Researcher: How does an antibody grip a surface where acidic side chains sit among basic ones, exposed backbone and hydrophobic patches? That is the problem on this 3'-5' exonuclease from Bacillales.

The target, possibly one domain of the protein, is: MKIFNGKVVCPRCDGNGLVYKSKITNLDLIIYICDECEACWKDEKIRLENFQDLTTFLESKGLTYKDAQIHDLGYEWKS

The starting antibody Fv, numbered sequentially along each chain, is: VH: QITLKESGPTLVKPTQTLTLTCTVSGFSLTKYSVHWIRQPPGKALEWLGVIRTRGRAYYNAAFMSRLTITKDNSKNQVVLTMNNMDPVDTATYYCARYPGLISGLAYWGQGTLVTVSS VL: DIQMTQSPSSLSASVGDRVTITCKASQDIGREVAWYQQKPGKAPKLLIYDASNRDTGVPDRFSGSGYGTDFTFTISSLQPEDIATYFCQQYFSRRSTFGQGTKLEIK

Predicted complex (target, then binder):
Amino acid sequence: MKIFNGKVVCPRCDGNGLVYKSKITNLDLIIYICDECEACWKDEKIRLENFQDLTTFLESKGLTYKDAQIHDLGYEWKS
Amino acid sequence: QITLKESGPTLVKPTQTLTLTCTVSGFSLTKYSVHWIRQPPGKALEWLGVIRTRGRAYYNAAFMSRLTITKDNSKNQVVLTMNNMDPVDTATYYCARYPGLISGLAYWGQGTLVTVSS
Amino acid sequence: DIQMTQSPSSLSASVGDRVTITCKASQDIGREVAWYQQKPGKAPKLLIYDASNRDTGVPDRFSGSGYGTDFTFTISSLQPEDIATYFCQQYFSRRSTFGQGTKLEIK
């Protein structure tokens, strides 16, 4: 797992994005999202083999991005 | 050679919709996000929004109700659409890109002046 | 949104002077600040990124420092070609913001 300025580097977009922690309040779920490519993870193990696409994940829960009520919890969740 | 170039109308009437195109070269829109920034004559830079590599846009809250940013990766084009133009929207509009991992906007287009008047 | 408060709004200095411009962030943003130079009729030019790193080809007289909320941009010995407006930018948040700018003039 690569760290830049206290922030986790996204493994999918080759360091163009940073992974931020969020809460999807209407699912009561913590999720980790790349701010560039929107790869997402359901735990702190940010690995290339473990991601889902945020849009695909939300659709599987019957949600759109707008409906999901995603609360940004910041980038410095791994220290 | 990384380039960005803004194109579109230079004169728009109040209430009309502005459409600007940023044509990029030397990089892929599937790998880099593109930002829009504007500058009213003699005033500060205003960040308008960004289109991310997977197609999600984020907007400055002041413009969210009338601003849309889209792209066509295969045409190397990013499109800004701003509804209900007003004379206060007269500005030079720029598209720009970071060099990679976020470290400042190193690549800018030359800008296009859009005048909003009757 | 994170506000970037830049000061002064304008300043006038002589060739050879040390010039200092500041930006204060409304929250801790680490070192995720860039500084730009903009000459009349031109697009902004990136000078400093990550608070203190000069972009390629930027002269050594330009420098930056700071961490957290308080950031400083310095021209160590002002040159005539440095007449411009200077802007700071935060990119800590996904919704980036710019300072209001500092117009620098030569006496």

Modeller: The structures are computed rather than measured, so every effect on binding is a prediction too. Each round is compared with the parent, the best design so far.

Researcher: What does heavy-chain Y58F do in CDR-H2?

Modeller: Predicted binding is reduced. The tyrosine hydrogen-bonds to target E38, and phenylalanine lacks the hydroxyl for that. The variant has no reliable pose, however, so the cause stays uncertain.

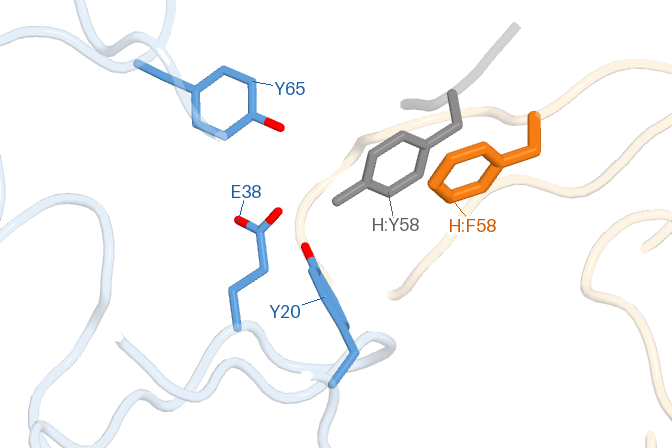
Heavy-chain Y58F beside target Y20, E38 and Y65, with the old side chain gray, the new one orange and target residues blue. Dashes in these pictures mark polar contacts in a single prediction; the text follows the consensus of the predictions, so the two can differ.

Researcher: And light-chain R31Y, in CDR-L1?

Modeller: This also reduces predicted binding. The arginine only grazes target N5, and the tyrosine variant cannot be placed with confidence, so the contacts offer no explanation.

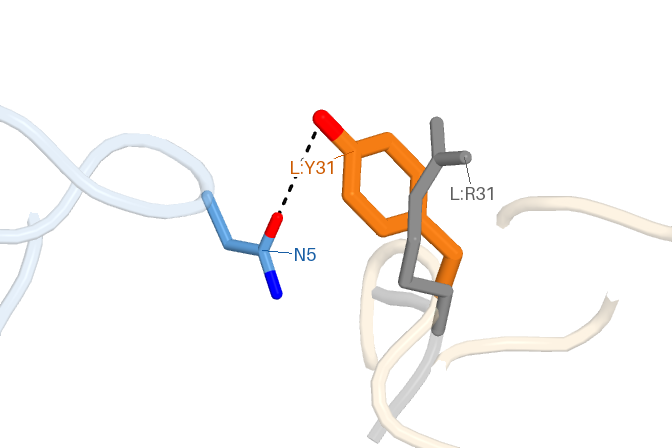
Light-chain R31Y beside target N5.

Researcher: What about heavy-chain Y98N, in CDR-H3?

Modeller: Predicted binding is about the same. Neither the ring nor the smaller amide keeps steady contact with the target. Elsewhere, light-chain R31 gains a hydrogen bond to target N5, without evident benefit.

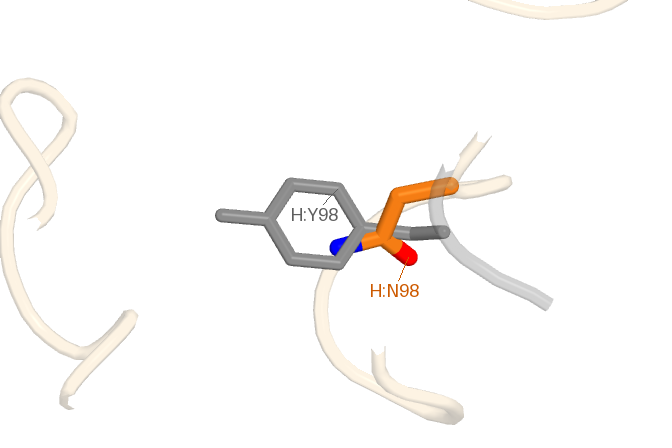
Heavy-chain Y98N, with no target residue near enough to draw.

Researcher: How does heavy-chain Y58L fare?

Modeller: It leaves predicted binding essentially unchanged. Leucine gives up the hydrogen bond to target E38 and makes no lasting contact in its place. That bond therefore seems dispensable, and its loss alone cannot explain the phenylalanine result.

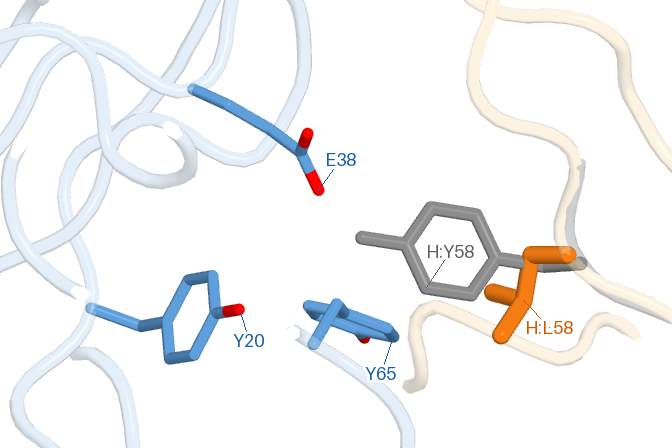
Heavy-chain Y58L with target Y20, E38 and Y65.

Researcher: What happens with light-chain D50E, in CDR-L2?

Modeller: Predicted binding holds level. Aspartate just brushes target F4 and N5, whereas glutamate, one carbon longer, reaches N5 with a hydrogen bond. Heavy-chain L101 also gains packing against target G17. These additions bring no clear advantage, and the starting design remains the parent.

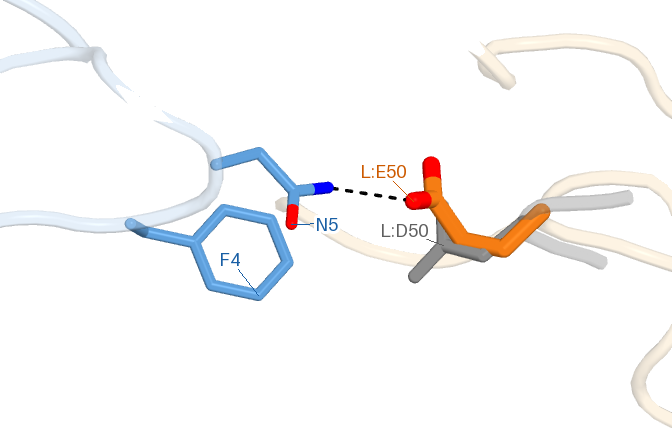
Light-chain D50E near target F4 and N5.

Researcher: And heavy-chain R54H, in CDR-H2?

Modeller: There is little change in predicted binding. Arginine rests against target C37, but its positive charge lies close to that of target R12. Histidine avoids that pairing, packs against target C37 and E38, hydrogen-bonds to E38 and makes a backbone-to-backbone hydrogen bond with target E36. The contacts look more favorable than the outcome, and the mutation is not kept.

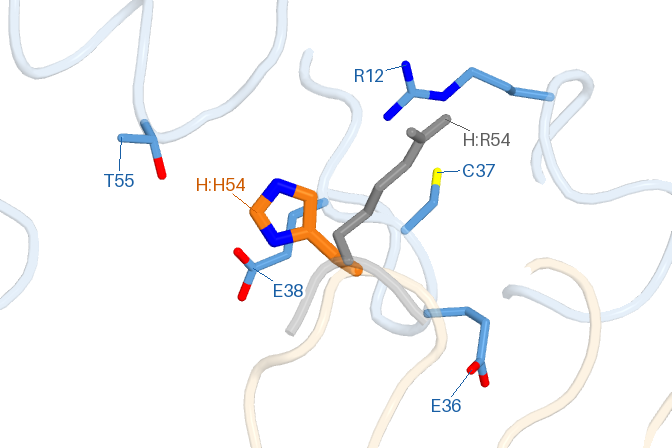
Heavy-chain R54H among target R12, E36, C37, E38 and T55.

Researcher: What does heavy-chain R54V do at the same spot?

Modeller: Predicted binding is greatly improved, and this becomes the parent. Valine removes the charge near target R12, packs against target C37 and E38, and forms the backbone hydrogen bond with target E36. Histidine does those things too, so charge relief is probably only part of the reason. A compact, branched, nonpolar side chain may simply fit this surface better.

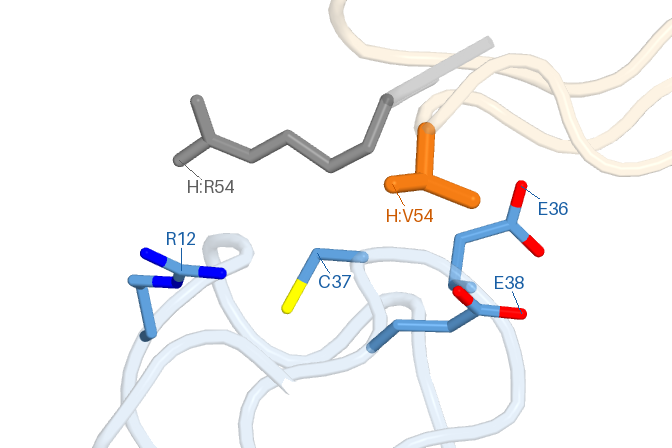
Heavy-chain R54V with target R12, E36, C37 and E38.

Researcher: From there, what about heavy-chain V54N?

Modeller: Predicted binding is sharply reduced. No trustworthy pose shows what becomes of valine's contacts with target E36, C37 and E38. Asparagine is similar in size but polar, which suggests that valine's nonpolar surface matters. Valine stays.

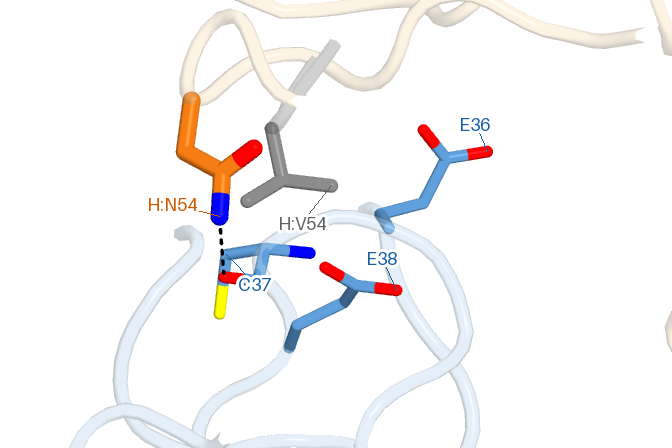
Heavy-chain V54N beside target E36, C37 and E38.

Researcher: How does heavy-chain K31L + light-chain R94Y do?

Modeller: The pair greatly reduces predicted binding. In the parent, heavy-chain K31 in CDR-H1 forms a salt bridge with target D14 and a backbone hydrogen bond to target N16. Light-chain R94 in CDR-L3 forms a salt bridge with target D72, hydrogen-bonds to target Y20 and packs against target Y20 and D35. Both mutations remove a positive partner for an acid, a plausible cost, but the pose is uncertain and their effects cannot be separated.

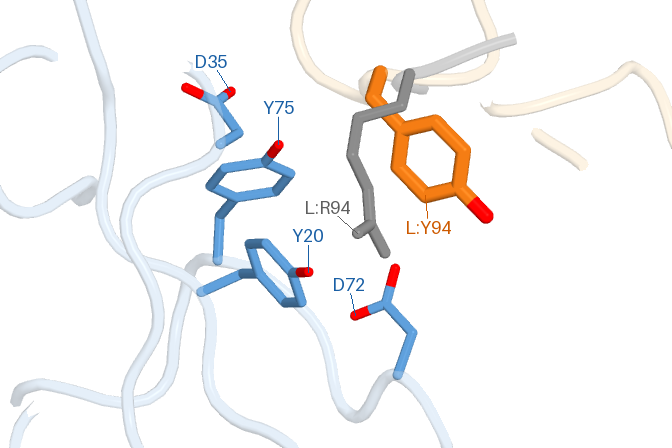
Light-chain R94Y with target Y20, D35, D72 and Y75.

Researcher: And heavy-chain R52K + G100Q?

Modeller: Predicted binding is improved, and both mutations enter the parent. In CDR-H2, lysine keeps arginine's hydrogen bond to the backbone of target D35 but loses the packing and salt bridge with target E36. In CDR-H3, glycine hardly reaches target N16, while glutamine hydrogen-bonds to it and to the backbone of target G15.

The pose also shifts. Heavy-chain Y32 gains packing and a hydrogen bond with target N16. Heavy-chain S33 gains a backbone hydrogen bond to target E36 as heavy-chain T53 and V54 lose theirs, and light-chain R31 stops packing against target N5. The new amide may help, but neither mutation can take the credit alone.

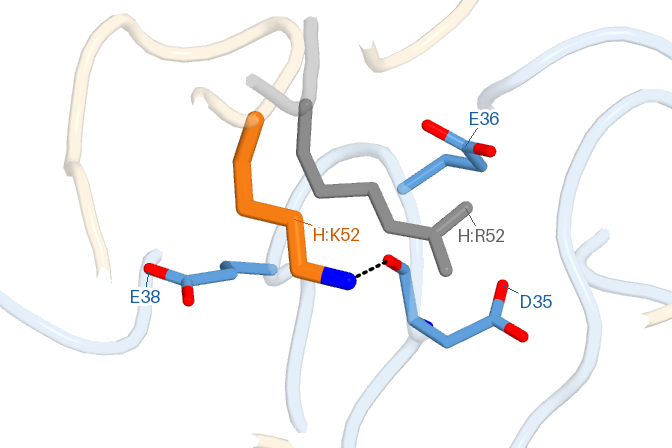
Heavy-chain R52K near target D35, E36 and E38.

Researcher: What does light-chain N53S do in CDR-L2?

Modeller: Predicted binding is effectively unchanged, so the parent stands. Asparagine skims target N5, and the shorter serine has no stable contact. Elsewhere, light-chain Y67 gains a hydrogen bond to target E76, and light-chain R31 nears the like charge of target K7. Light-chain D50 loses a hydrogen bond to target N5, and heavy-chain V54 its packing against target E38. The mutated position looks peripheral.

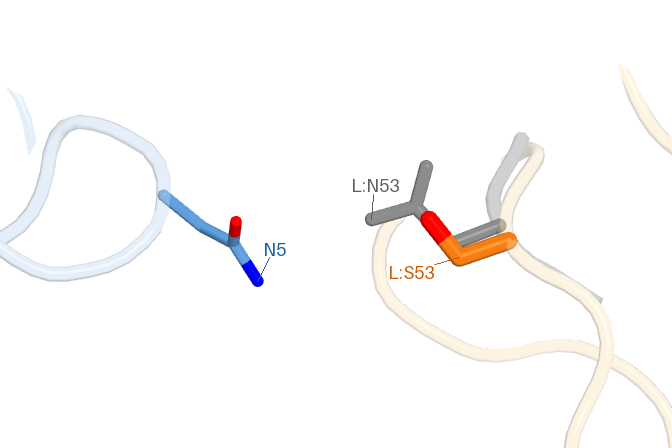
Light-chain N53S beside target N5.

Researcher: What about heavy-chain K31Y + light-chain R94W?

Modeller: Predicted binding is much reduced, with no dependable pose. Heavy-chain K31 only brushes the target in this parent. Light-chain R94, by contrast, hydrogen-bonds to target Y20 and Y65, packs against target Y20 and I70, and holds target D72 through a salt bridge and a backbone hydrogen bond. Tryptophan cannot supply that charge, making the arginine the likelier loss, though neither mutation is isolated.

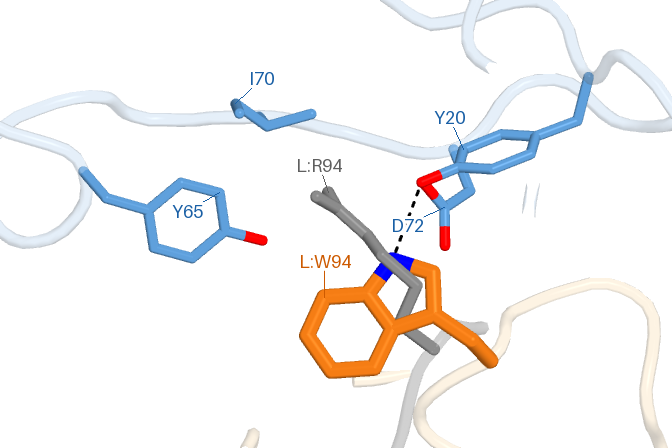
Light-chain R94W among target Y20, Y65, I70 and D72.

Researcher: And heavy-chain V54N + light-chain R31Y?

Modeller: Again predicted binding is strongly reduced. In the parent, the valine packs against target C37 and E38, while the arginine hydrogen-bonds to the backbone of target N5 and forms a salt bridge with target E76. The variant's contacts cannot be read reliably. V54N alone causes a large drop in an earlier parent and could be enough here.

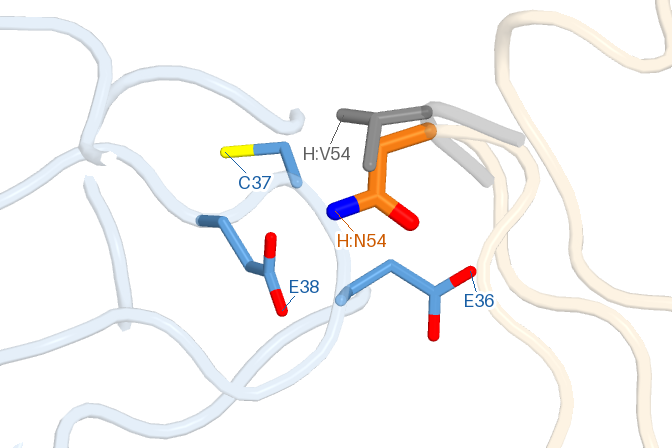
Heavy-chain V54N with target E36, C37 and E38.

Researcher: How does heavy-chain S33K + light-chain R31N fare?

Modeller: It brings a large reduction in predicted binding. In CDR-H1, lysine trades serine's hydrogen bonds to target E36 for packing and a salt bridge. The light-chain asparagine hydrogen-bonds to target N5 but loses arginine's packing and salt bridge with target E76. Heavy-chain Y32 lets go of target N16, and heavy-chain K52 exchanges its bond to the target D35 backbone for a salt bridge with target E38. The new charge pairs apparently fail to repay the losses, whichever mutation is responsible.

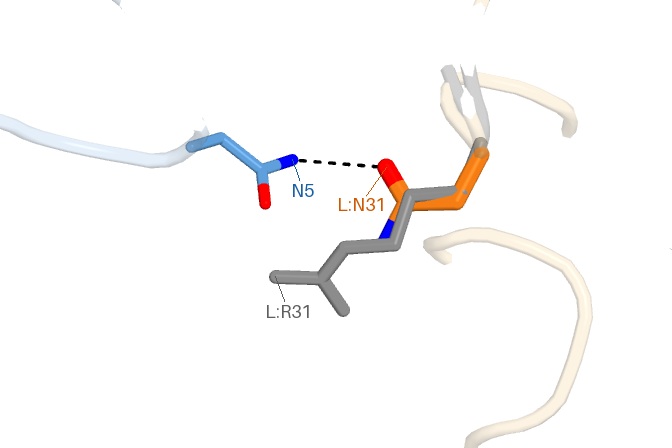
Light-chain R31N beside target N5, with the old binder laid onto the new pose.

Researcher: What happens with heavy-chain S103R, in CDR-H3?

Modeller: It improves predicted binding and is carried forward. Serine scarcely reaches target L18, D35 and Y75. Arginine spans the gap, packing against target L18, forming a salt bridge with target D35 and hydrogen-bonding to the backbone of target N16. Its long stem and charged tip seem to suit this mix of hydrophobic and acidic surface.

Heavy-chain V54 also regains its backbone bond with target E36, and heavy-chain Q100 packs against target N16. In exchange, heavy-chain Y32 loses its hydrogen bond to target N16, and light-chain R94 its packing against target I70.

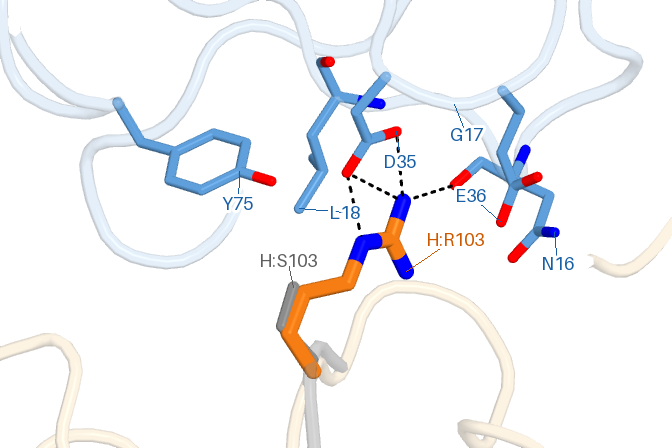
Heavy-chain S103R among target N16, G17, L18, D35, E36 and Y75.

Researcher: And nearby, heavy-chain Q100R?

Modeller: Predicted binding stays about level. Arginine preserves the hydrogen bond to the backbone of target G15, loses glutamine's packing against target N16 and finds no salt bridge. The extra charge appears to add little, so glutamine remains.

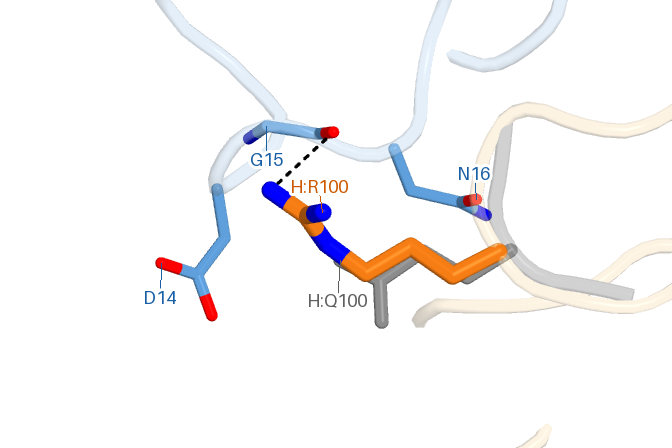
Heavy-chain Q100R near target D14, G15 and N16.

Researcher: What about heavy-chain T53A + light-chain R31Y?

Modeller: Together they leave predicted binding about unchanged, and neither is kept. Alanine in CDR-H2 loses threonine's side-chain hydrogen bond to target E36 but still packs there and bonds through its backbone. Tyrosine gives up the salt bridge with target E76, yet keeps the bond to the target N5 backbone, packs against target K7 and E76, and makes a backbone hydrogen bond to E76.

Light-chain Y67 and R94 gain hydrogen bonds to target E76 and Y65, respectively. Since R31Y is costly in the starting design, its effect seems to depend on the surrounding sequence.

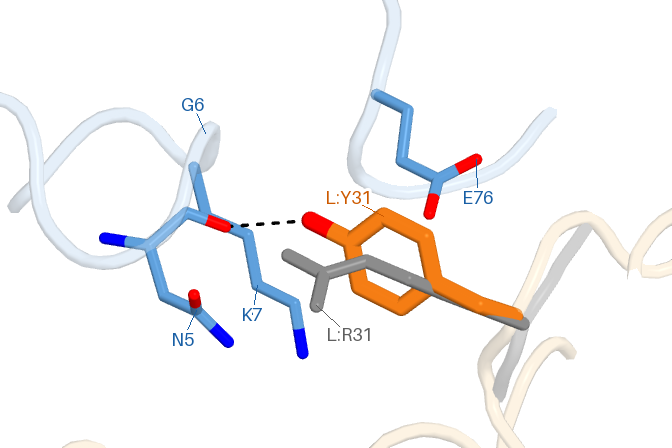
Light-chain R31Y with target N5, G6, K7 and E76.

Researcher: And heavy-chain S33M?

Modeller: No clear change in predicted binding follows, and serine stays. Methionine replaces the hydroxyl's bond to target E36 with a backbone hydrogen bond and packs against target D35 and E36, while heavy-chain V54 loses its backbone bond to E36. A longer neutral side chain evidently fits, so length alone is unlikely to explain the result with lysine.

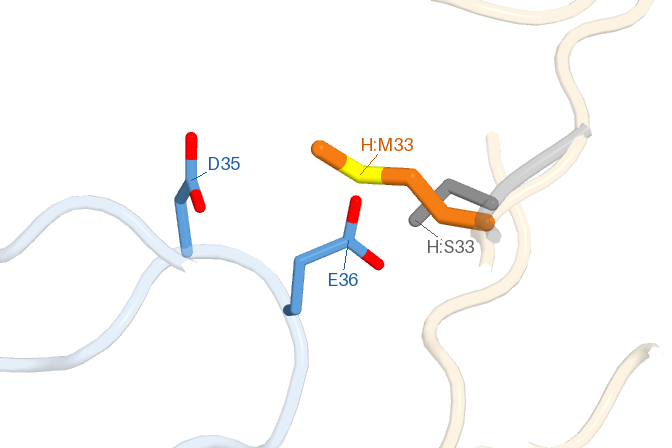
Heavy-chain S33M beside target D35 and E36.

Researcher: Which design is best overall?

Modeller: The one carrying heavy-chain R52K + R54V + G100Q + S103R, with the light chain unaltered. Its predicted binding is greatly improved over the start, and its interface is modelled with confidence.

Its sequence is: VH: QITLKESGPTLVKPTQTLTLTCTVSGFSLTKYSVHWIRQPPGKALEWLGVIKTVGRAYYNAAFMSRLTITKDNSKNQVVLTMNNMDPVDTATYYCARYPQLIRGLAYWGQGTLVTVSS VL: DIQMTQSPSSLSASVGDRVTITCKASQDIGREVAWYQQKPGKAPKLLIYDASNRDTGVPDRFSGSGYGTDFTFTISSLQPEDIATYFCQQYFSRRSTFGQGTKLEIK

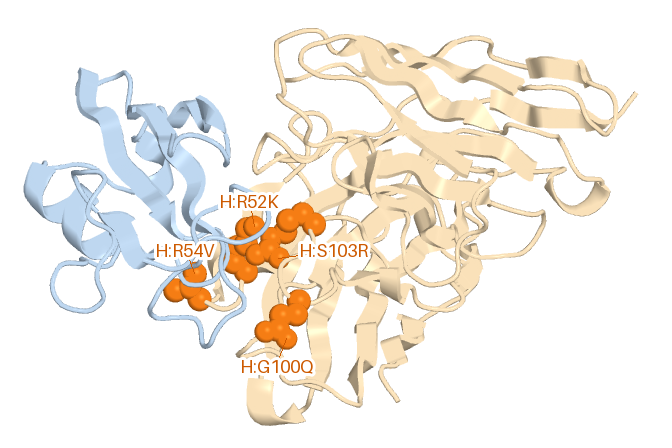
The whole final complex, with the target pale blue, the binder pale orange and side chains that differ from the start as orange spheres.

Researcher: So what does this target want from a binder?

Modeller: The predictions favor a heavy chain that follows the target's D35 to E38 stretch with backbone hydrogen bonds and close packing. The clearest preference is compact, nonpolar valine at heavy-chain 54, with heavy-chain R56 pairing with target E38. In CDR-H3, they favor a long, positive side chain at 103 that reaches target D35, while hydrophobic L101 lies against target F4, V9 and L18. Heavy-chain K52 and Q100, both hydrogen-bond donors to target backbone, are favored as a pair.

On the light chain, the predictions favor keeping R94 against target Y20 and D72. Light-chain E32 and D50 provide acids for target K7, and light-chain R31 pairs with target E76. Heavy-chain 98 and light-chain 53 look more permissive.

They disfavor asparagine at heavy-chain 54, where arginine and histidine also trail valine, and phenylalanine at heavy-chain 58. Aromatic replacements for light-chain R94, and heavy-chain S33K with light-chain R31N, also look best avoided, though that evidence comes only from paired mutations. Positive charge is favored where it reaches an acidic partner without disturbing the neighboring contacts.